User: A glutamate on one strand of this Helicobacter thioesterase sits right against the heavy chain of an antibody Fv, and I want to understand the site around it.

Target: MEDNKEQTNIELMTCTALKSDLCGVILNHTEEEILTKFTPTKQMICDEDNLIHSGFIFNAANYAAMCLVNQPFSVTIGSEVEFLAPLEFEQEMHFVGVIKQSNNKKYEVRVIGNLLDIKIFEATFYIAIFDKQLFKLNFQE

Starting Fv: VH: QVQLQESGPGLVKPSQTLSLTCTVSGYSITSGFSWNWIRQHPGKGLEWIGYIGPRGSTKYNPSLKSRVTISRDTSKNQFSLKLSSVTAADTAVYYCARGAGPFTYWGQGTLVTVSS VL: DVVMTQSPLSLPVTLGQPASISCRSSQSLLYNGEYNNLEWFQQRPGQSPRLLIYGGSSRLSGVPDRFSGSGSGTDFTLKISRVEAEDVGVYYCYQSLQLPYTFGQGTKLEIK

This is the structural model for those sequences.
Amino acid sequence: MEDNKEQTNIELMTCTALKSDLCGVILNHTEEEILTKFTPTKQMICDEDNLIHSGFIFNAANYAAMCLVNQPFSVTIGSEVEFLAPLEFEQEMHFVGVIKQSNNKKYEVRVIGNLLDIKIFEATFYIAIFDKQLFKLNFQE
Amino acid sequence: QVQLQESGPGLVKPSQTLSLTCTVSGYSITSGFSWNWIRQHPGKGLEWIGYIGPRGSTKYNPSLKSRVTISRDTSKNQFSLKLSSVTAADTAVYYCARGAGPFTYWGQGTLVTVSS
Amino acid sequence: DVVMTQSPLSLPVTLGQPASISCRSSQSLLYNGEYNNLEWFQQRPGQSPRLLIYGGSSRLSGVPDRFSGSGSGTDFTLKISRVEAEDVGVYYCYQSLQLPYTFGQGTKLEIK
């Protein structure tokens, strides 16, 4: 009689080609939530004042949401986003993602981005689940 | 600022149920992280008891699974531990902690003694 | 269960000298080839545990830079470059890769 040991940090089934210096590192990943750490690189700096371009913050948040859903053939189809404070190069963010609603075709994921314990980013991501045939639809004509 | 504080009786009689509550301020227990109970036996190390997640799912240490329940009251931003059928072996300092991997915030701890 | 083994269990150190604590896990703690689910905690006398290092080597904000963590997979080390009086206490390694989460036995650091 053997019991399977339950694991946290669920094996990824999506986003497997992405690199941690672009999107962040997964610190914890369960069925309910994901925690990532995003460390900006110098290539992400906008200007002389060391501010990080908000598109990279969005990218890291979307990575957290997509990995939490963890479905092959899933795509972010929409989002509602607020950038509440800037991020500087010397600073790191943590993203916490939680599934708010789901069915067999789509997920709604809430993502909060924190600098230390201060919320500086929040978003809702809408992620659709497609079958494999999606890749073959666009070039019949 | 995130703070966690344990409360509950410090003395419990054998065969009774140990009941503790952790009050969380500065962060909503439904917004993320795991909300953990950990204990430290006299002269021994630390033992993870279990957690409750932001959507209310629970995970328990298999060594305690038949006797442990972790629950929450989201309106009070609290989560609680019940450990049934206690013996002297359950005497320990009990901590609540916020985790999701690393335990970044801990309560002060509360000593619970199981004695006749 | 993942077994976490620390050595030494007792570590007397002269003020100002370095200290080193070893932790070995019975299984690799490396997740996705990128992140070690290994943390180091300090527990000063009469206090709650305090996180020092996460991910094997990442120092938490506010932790003095004399503390450093290294290692990967199954073998990890916590180093204190110059021990100060406030460093007295018990140090624990901890894994959060698999349930149940497990701690090492602790290493008691004392000033001799």

Advisor: That is target E33, with numbering running sequentially along each chain. The heavy loops meet it and its neighbors, while the light loops lie along target residues 6–10 and 25–27. All structures and binding changes here come from computation, with nothing measured in the lab. Each variant is compared with the incumbent, the best design so far.

User: Will the target be bound less tightly after heavy Y27→M and light S58→F/Q98→N?

Advisor: Yes, far less tightly, the prediction says. Originally light Q98 rests against target Q7, while heavy Y27 and light S58 only graze target V96 and K37. The shorter asparagine may fall short of Q7, but the variant has no reliable pose to confirm it.

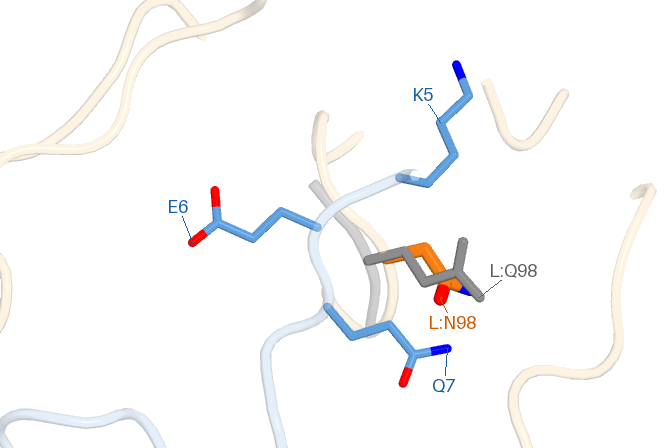
Light Q98→N overlaid on the earlier pose near target K5, E6 and Q7, with the old side chain gray, the new one orange and the target blue. The close-ups each come from a single predicted structure, whose polar contacts are dashed; the text goes by what most predictions agree on, which may be fewer bonds.

User: With heavy G101→D and light S96→I, is binding tightened or loosened?

Advisor: Greatly loosened, by the look of the model. Heavy G101 has no lasting target contact and light S96 just brushes target T8. With the new placement uncertain, contacts don't explain the loss.

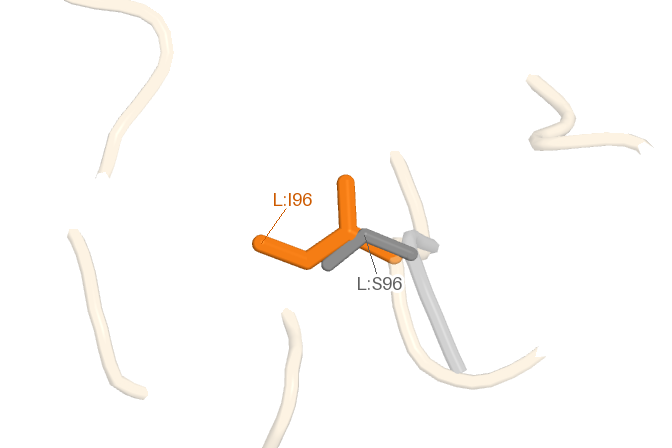
Light S96→I overlaid on the earlier pose, with no target residue near enough to draw.

User: Imagine the incumbent with only heavy F33→N/S57→T and light Y101→L. How does its affinity compare?

Advisor: Predicted affinity is much lower. Heavy F33 packs against target V96 and hydrogen-bonds through its backbone to target E33. Heavy S57 bonds to target E32, and light Y101 leans on target T8. Losing both aromatic rings plausibly costs packing, though no dependable pose emerges.

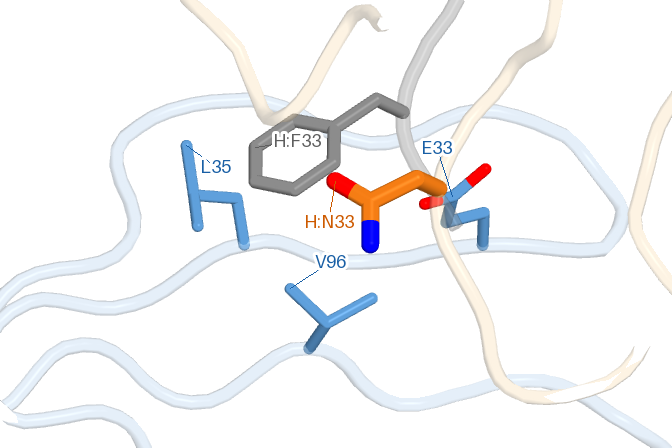
Heavy F33→N beside target E33, L35 and V96.

User: Is the target held less tightly after heavy G32→L and light S96→T/Q98→L?

Advisor: Yes, the expected hold is far weaker. Heavy G32 skims target E33, V96 and V98, where leucine might not fit. The light mutations also alter residues beside target Q7 and T8, and the unsettled pose cannot separate these effects.

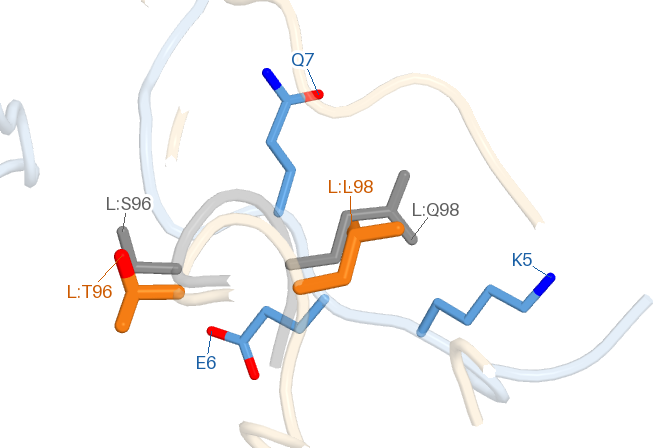
Light S96→T/Q98→L near target K5, E6 and Q7.

User: Do heavy G32→I and light Y31→F tighten binding or loosen it?

Advisor: They loosen it sharply in the prediction, leaving no trustworthy pose. Light Y31 packs on target N9 and I26 and hydrogen-bonds to the backbone of target I10. Phenylalanine lacks the hydroxyl for that bond, but added bulk at heavy 32 could matter as much.

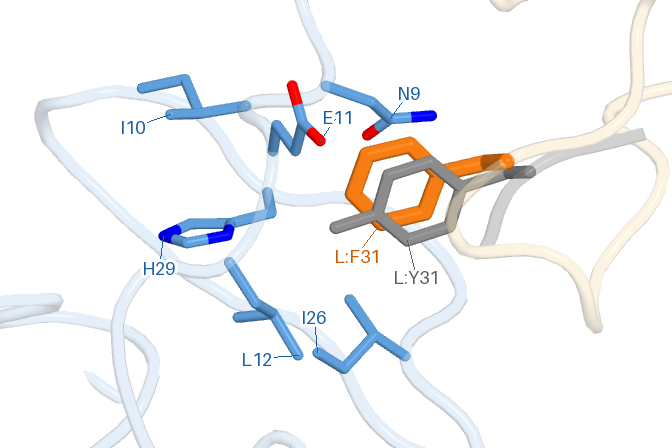
Light Y31→F among target N9, I10, I26 and H29.

User: Suppose only heavy Y27→M and light N37→H separate a variant from the incumbent. How does affinity compare?

Advisor: Computed affinity is far lower. Light N37 lies at the edge of contact with target N9 and L27, and heavy Y27 is similarly marginal. The variant cannot be placed reliably, and those faint contacts leave the drop unexplained.

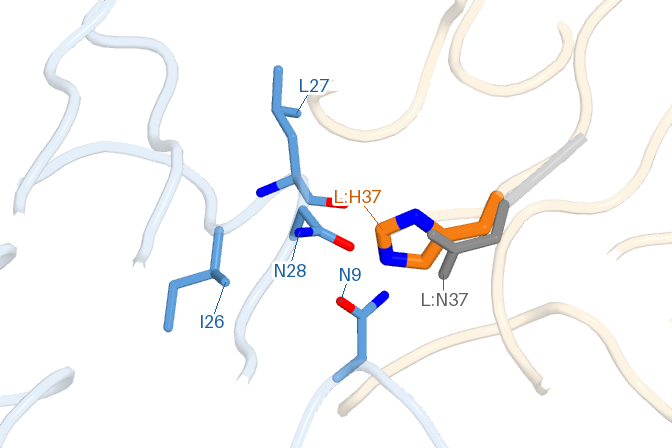
Light N37→H overlaid on the earlier pose near target N9, I26, L27 and N28.

User: Will binding be weaker after heavy Y27→I/T30→S and light Y54→S?

Advisor: Yes, predicted binding is much weaker, with no firm pose. Heavy T30 grazes target K100, and the framework residue light Y54 grazes target K37, E92 and H94. Every variant replacing heavy Y27 so far fares badly, so it may support its loop, but it never changes alone.

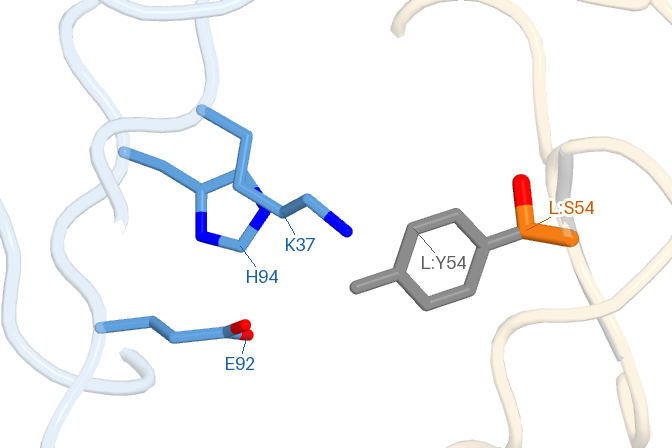
Light Y54→S overlaid on the earlier pose near target K37, E92 and H94.

User: With heavy G32→K/R55→N/G56→S, is the grip tighter or looser?

Advisor: Looser, as modelled, though the drop is less severe than the earlier ones. Heavy R55 lies against target E32 and bonds to it through the backbone, with heavy G56 close by. Asparagine gives up length and positive charge beside that acid, a possible cost that the uncertain pose cannot verify.

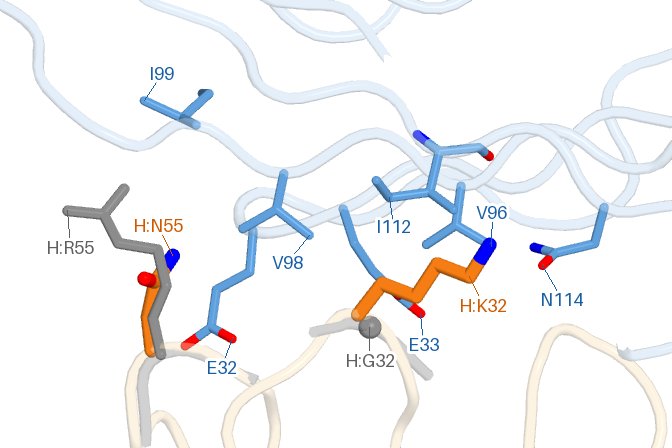
Heavy G32→K/R55→N overlaid on the earlier pose near target E32, E33, V96 and V98.

User: Picture the incumbent with just heavy P54→E/R98→H/G101→V. Where does its affinity stand?

Advisor: Far lower, by prediction. Heavy P54 nestles against target E33 and V98, and heavy R98 forms a salt bridge with target D117. No convincing pose results, but the mutations would put an acid beside acids and probably break the bridge.

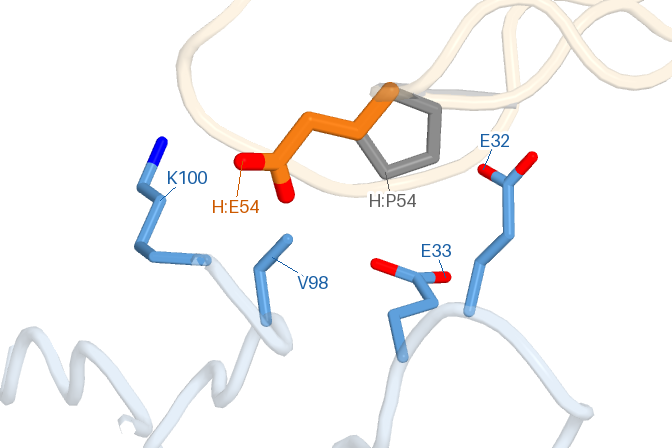
Heavy P54→E overlaid on the earlier pose near target E32, E33, V98 and K100.

User: Will the target be bound less tightly after light L99→H/Y101→D?

Advisor: Yes, much less tightly in the model, which finds no settled arrangement. Both original residues pack against target T8, and light L99 also meets target E6. Polar replacements may suit this patch poorly.

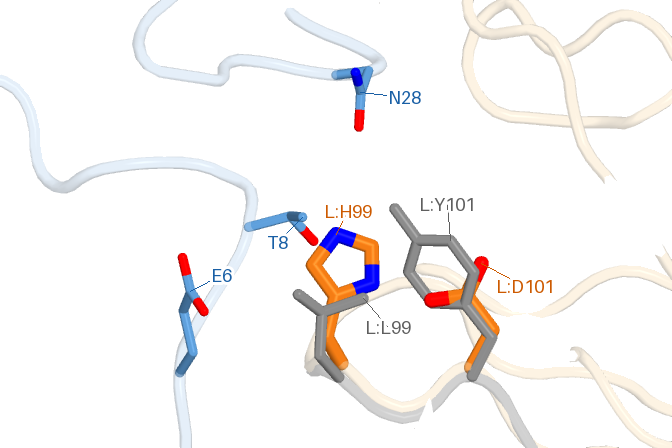
Light L99→H/Y101→D overlaid on the earlier pose near target E6, T8 and N28.

User: With heavy G53→A and light N37→D, is binding tightened or loosened?

Advisor: Strongly loosened, going by the prediction. Heavy G53 only skirts target E32, and the new pose is too doubtful to interpret. As possibilities, alanine restricts the backbone, and aspartate loses asparagine's ability to donate a side-chain hydrogen bond.

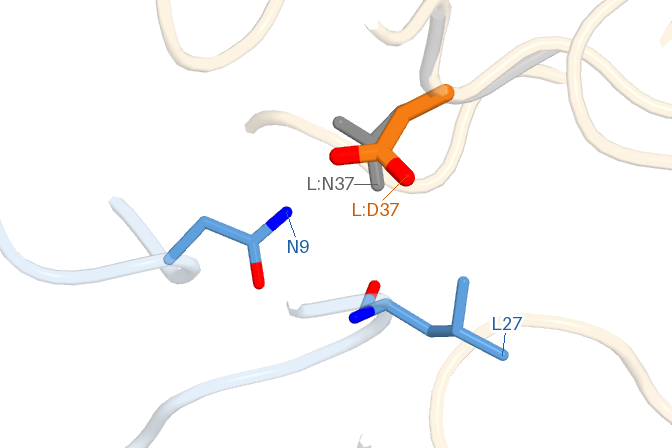
Light N37→D overlaid on the earlier pose near target N9 and L27.

User: Imagine a version differing only by heavy A100→V/P102→I and light L97→R. How does its affinity compare?

Advisor: Predicted affinity is far higher, and this becomes the incumbent. Heavy A100 packs only on target N28, whereas valine also reaches target E33 and L35. Heavy P102 has no steady contact, whereas isoleucine meets target L27. Light R97 trades leucine's backbone bond to target T8 for bonds to target N9.

The pose shifts too, adding hydrogen bonds from heavy S34 to target E33, light N37 to the target L27 backbone, and light S96 to target N28. The branched side chains plausibly fill space beside the target's leucines, although no mutation earns the credit alone.

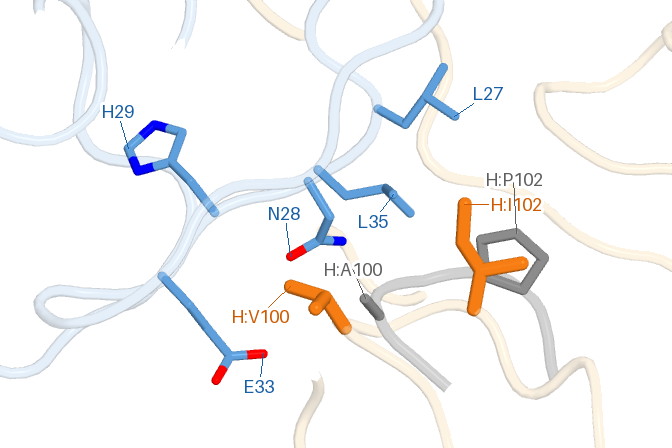
Heavy A100→V/P102→I beside target L27, N28, E33 and L35.

User: From there, is the target bound less tightly after light Y35→R/N37→Y/R97→A?

Advisor: Yes, far less tightly, as computed. Light Y35 covers target V25 and L27; arginine keeps L27 and bonds to the target I26 backbone but leaves V25. Light Y37 gives up the target L27 backbone bond for contacts with target N28 and H29. Light A97 loses the bonds to target N9, and light Y31 loses its bond to target I10. New salt bridges from heavy R55 and K59 to target E32 and E31 apparently cannot compensate.

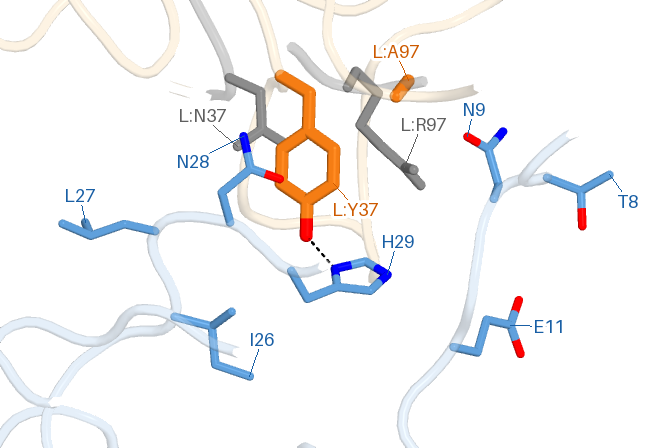
Light N37→Y/R97→A near target N9, L27, N28 and H29.

User: Do heavy Y51→H and light Y35→L tighten or loosen binding?

Advisor: They appear to loosen predicted binding greatly. Heavy Y51 brushes target T8 and T30, while histidine makes no stable contact. Light L35 still packs on target V25 and L27. Elsewhere, light Y54 gains packing on target L27 and heavy R55 loses it on target E32. These modest changes hardly explain so large a drop.

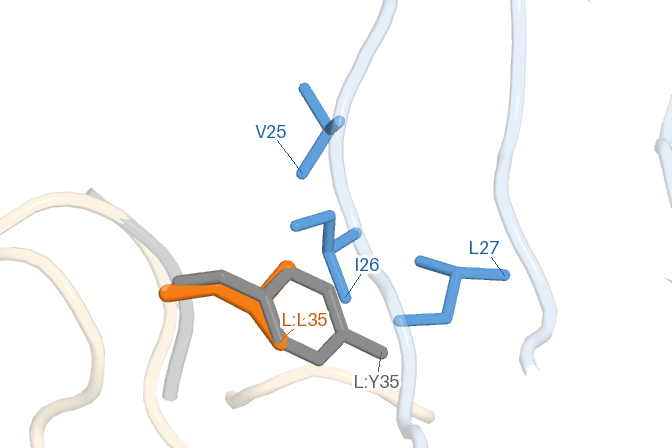
Light Y35→L beside target V25, I26 and L27.

User: Imagine the incumbent with only heavy F33→Y/T104→D. How does affinity compare?

Advisor: Expected affinity is higher, so both mutations are kept. Heavy Y33 retains the packing on target V96 and restores the backbone bond to target E33, absent in the preceding incumbent. Heavy K59 gains packing and a hydrogen bond with target Q7. Heavy T104 has no steady contact, while aspartate sits near the like charge of target D117, so the gain may come despite it. Neither mutation is tested alone.

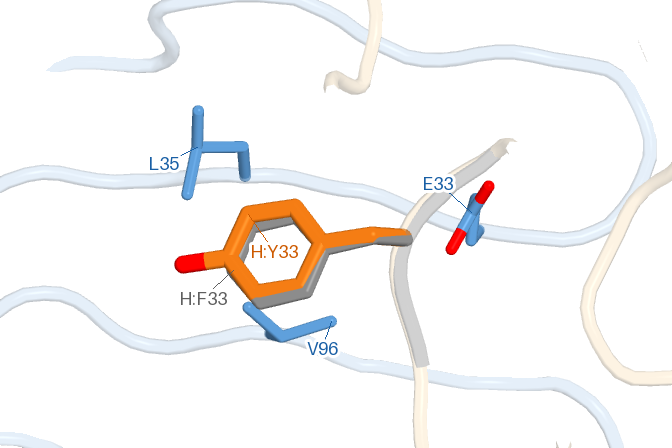
Heavy F33→Y beside target E33, L35 and V96.

User: Which design is best overall?

Advisor: This last one, carrying heavy F33→Y/A100→V/P102→I/T104→D and light L97→R. Its modelled interface is confident, and its predicted binding is far better than the start's.

Final Fv: VH: QVQLQESGPGLVKPSQTLSLTCTVSGYSITSGYSWNWIRQHPGKGLEWIGYIGPRGSTKYNPSLKSRVTISRDTSKNQFSLKLSSVTAADTAVYYCARGVGIFDYWGQGTLVTVSS VL: DVVMTQSPLSLPVTLGQPASISCRSSQSLLYNGEYNNLEWFQQRPGQSPRLLIYGGSSRLSGVPDRFSGSGSGTDFTLKISRVEAEDVGVYYCYQSRQLPYTFGQGTKLEIK

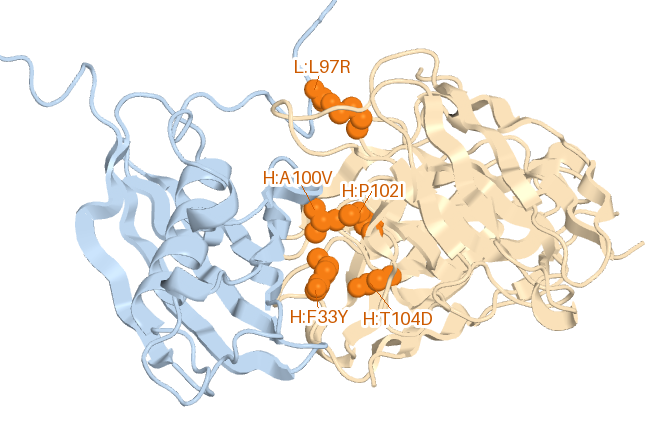
The final complex, with the target pale blue, the binder pale orange and side chains that differ from the start as orange spheres.

User: What does this target want from a binder?

Advisor: The predictions favor branched hydrophobic side chains at heavy 100 and 102, against target L35 and L27, and an aromatic ring at heavy 33 over target V96. The acidic stretch of target E31–E33 suits hydrogen bonds from heavy S34, Y51, R55 and S57, with heavy P54 packed alongside. Target D117 pairs with heavy R98.

On the light chain, they favor tyrosines at 31 and 35 along target V25–L27, asparagine at 37 for the target L27 backbone, serine at 96 for target N28, and leucine at 99 on target T8. Arginine at light 97 bonds to target N9 and, in the final model, forms a salt bridge with target E11.

They disfavor variants that enlarge heavy G32 or G101, replace light N37, or remove the interface's aromatic rings. Because every variant combines mutations, these preferences are inferences about groups of changes.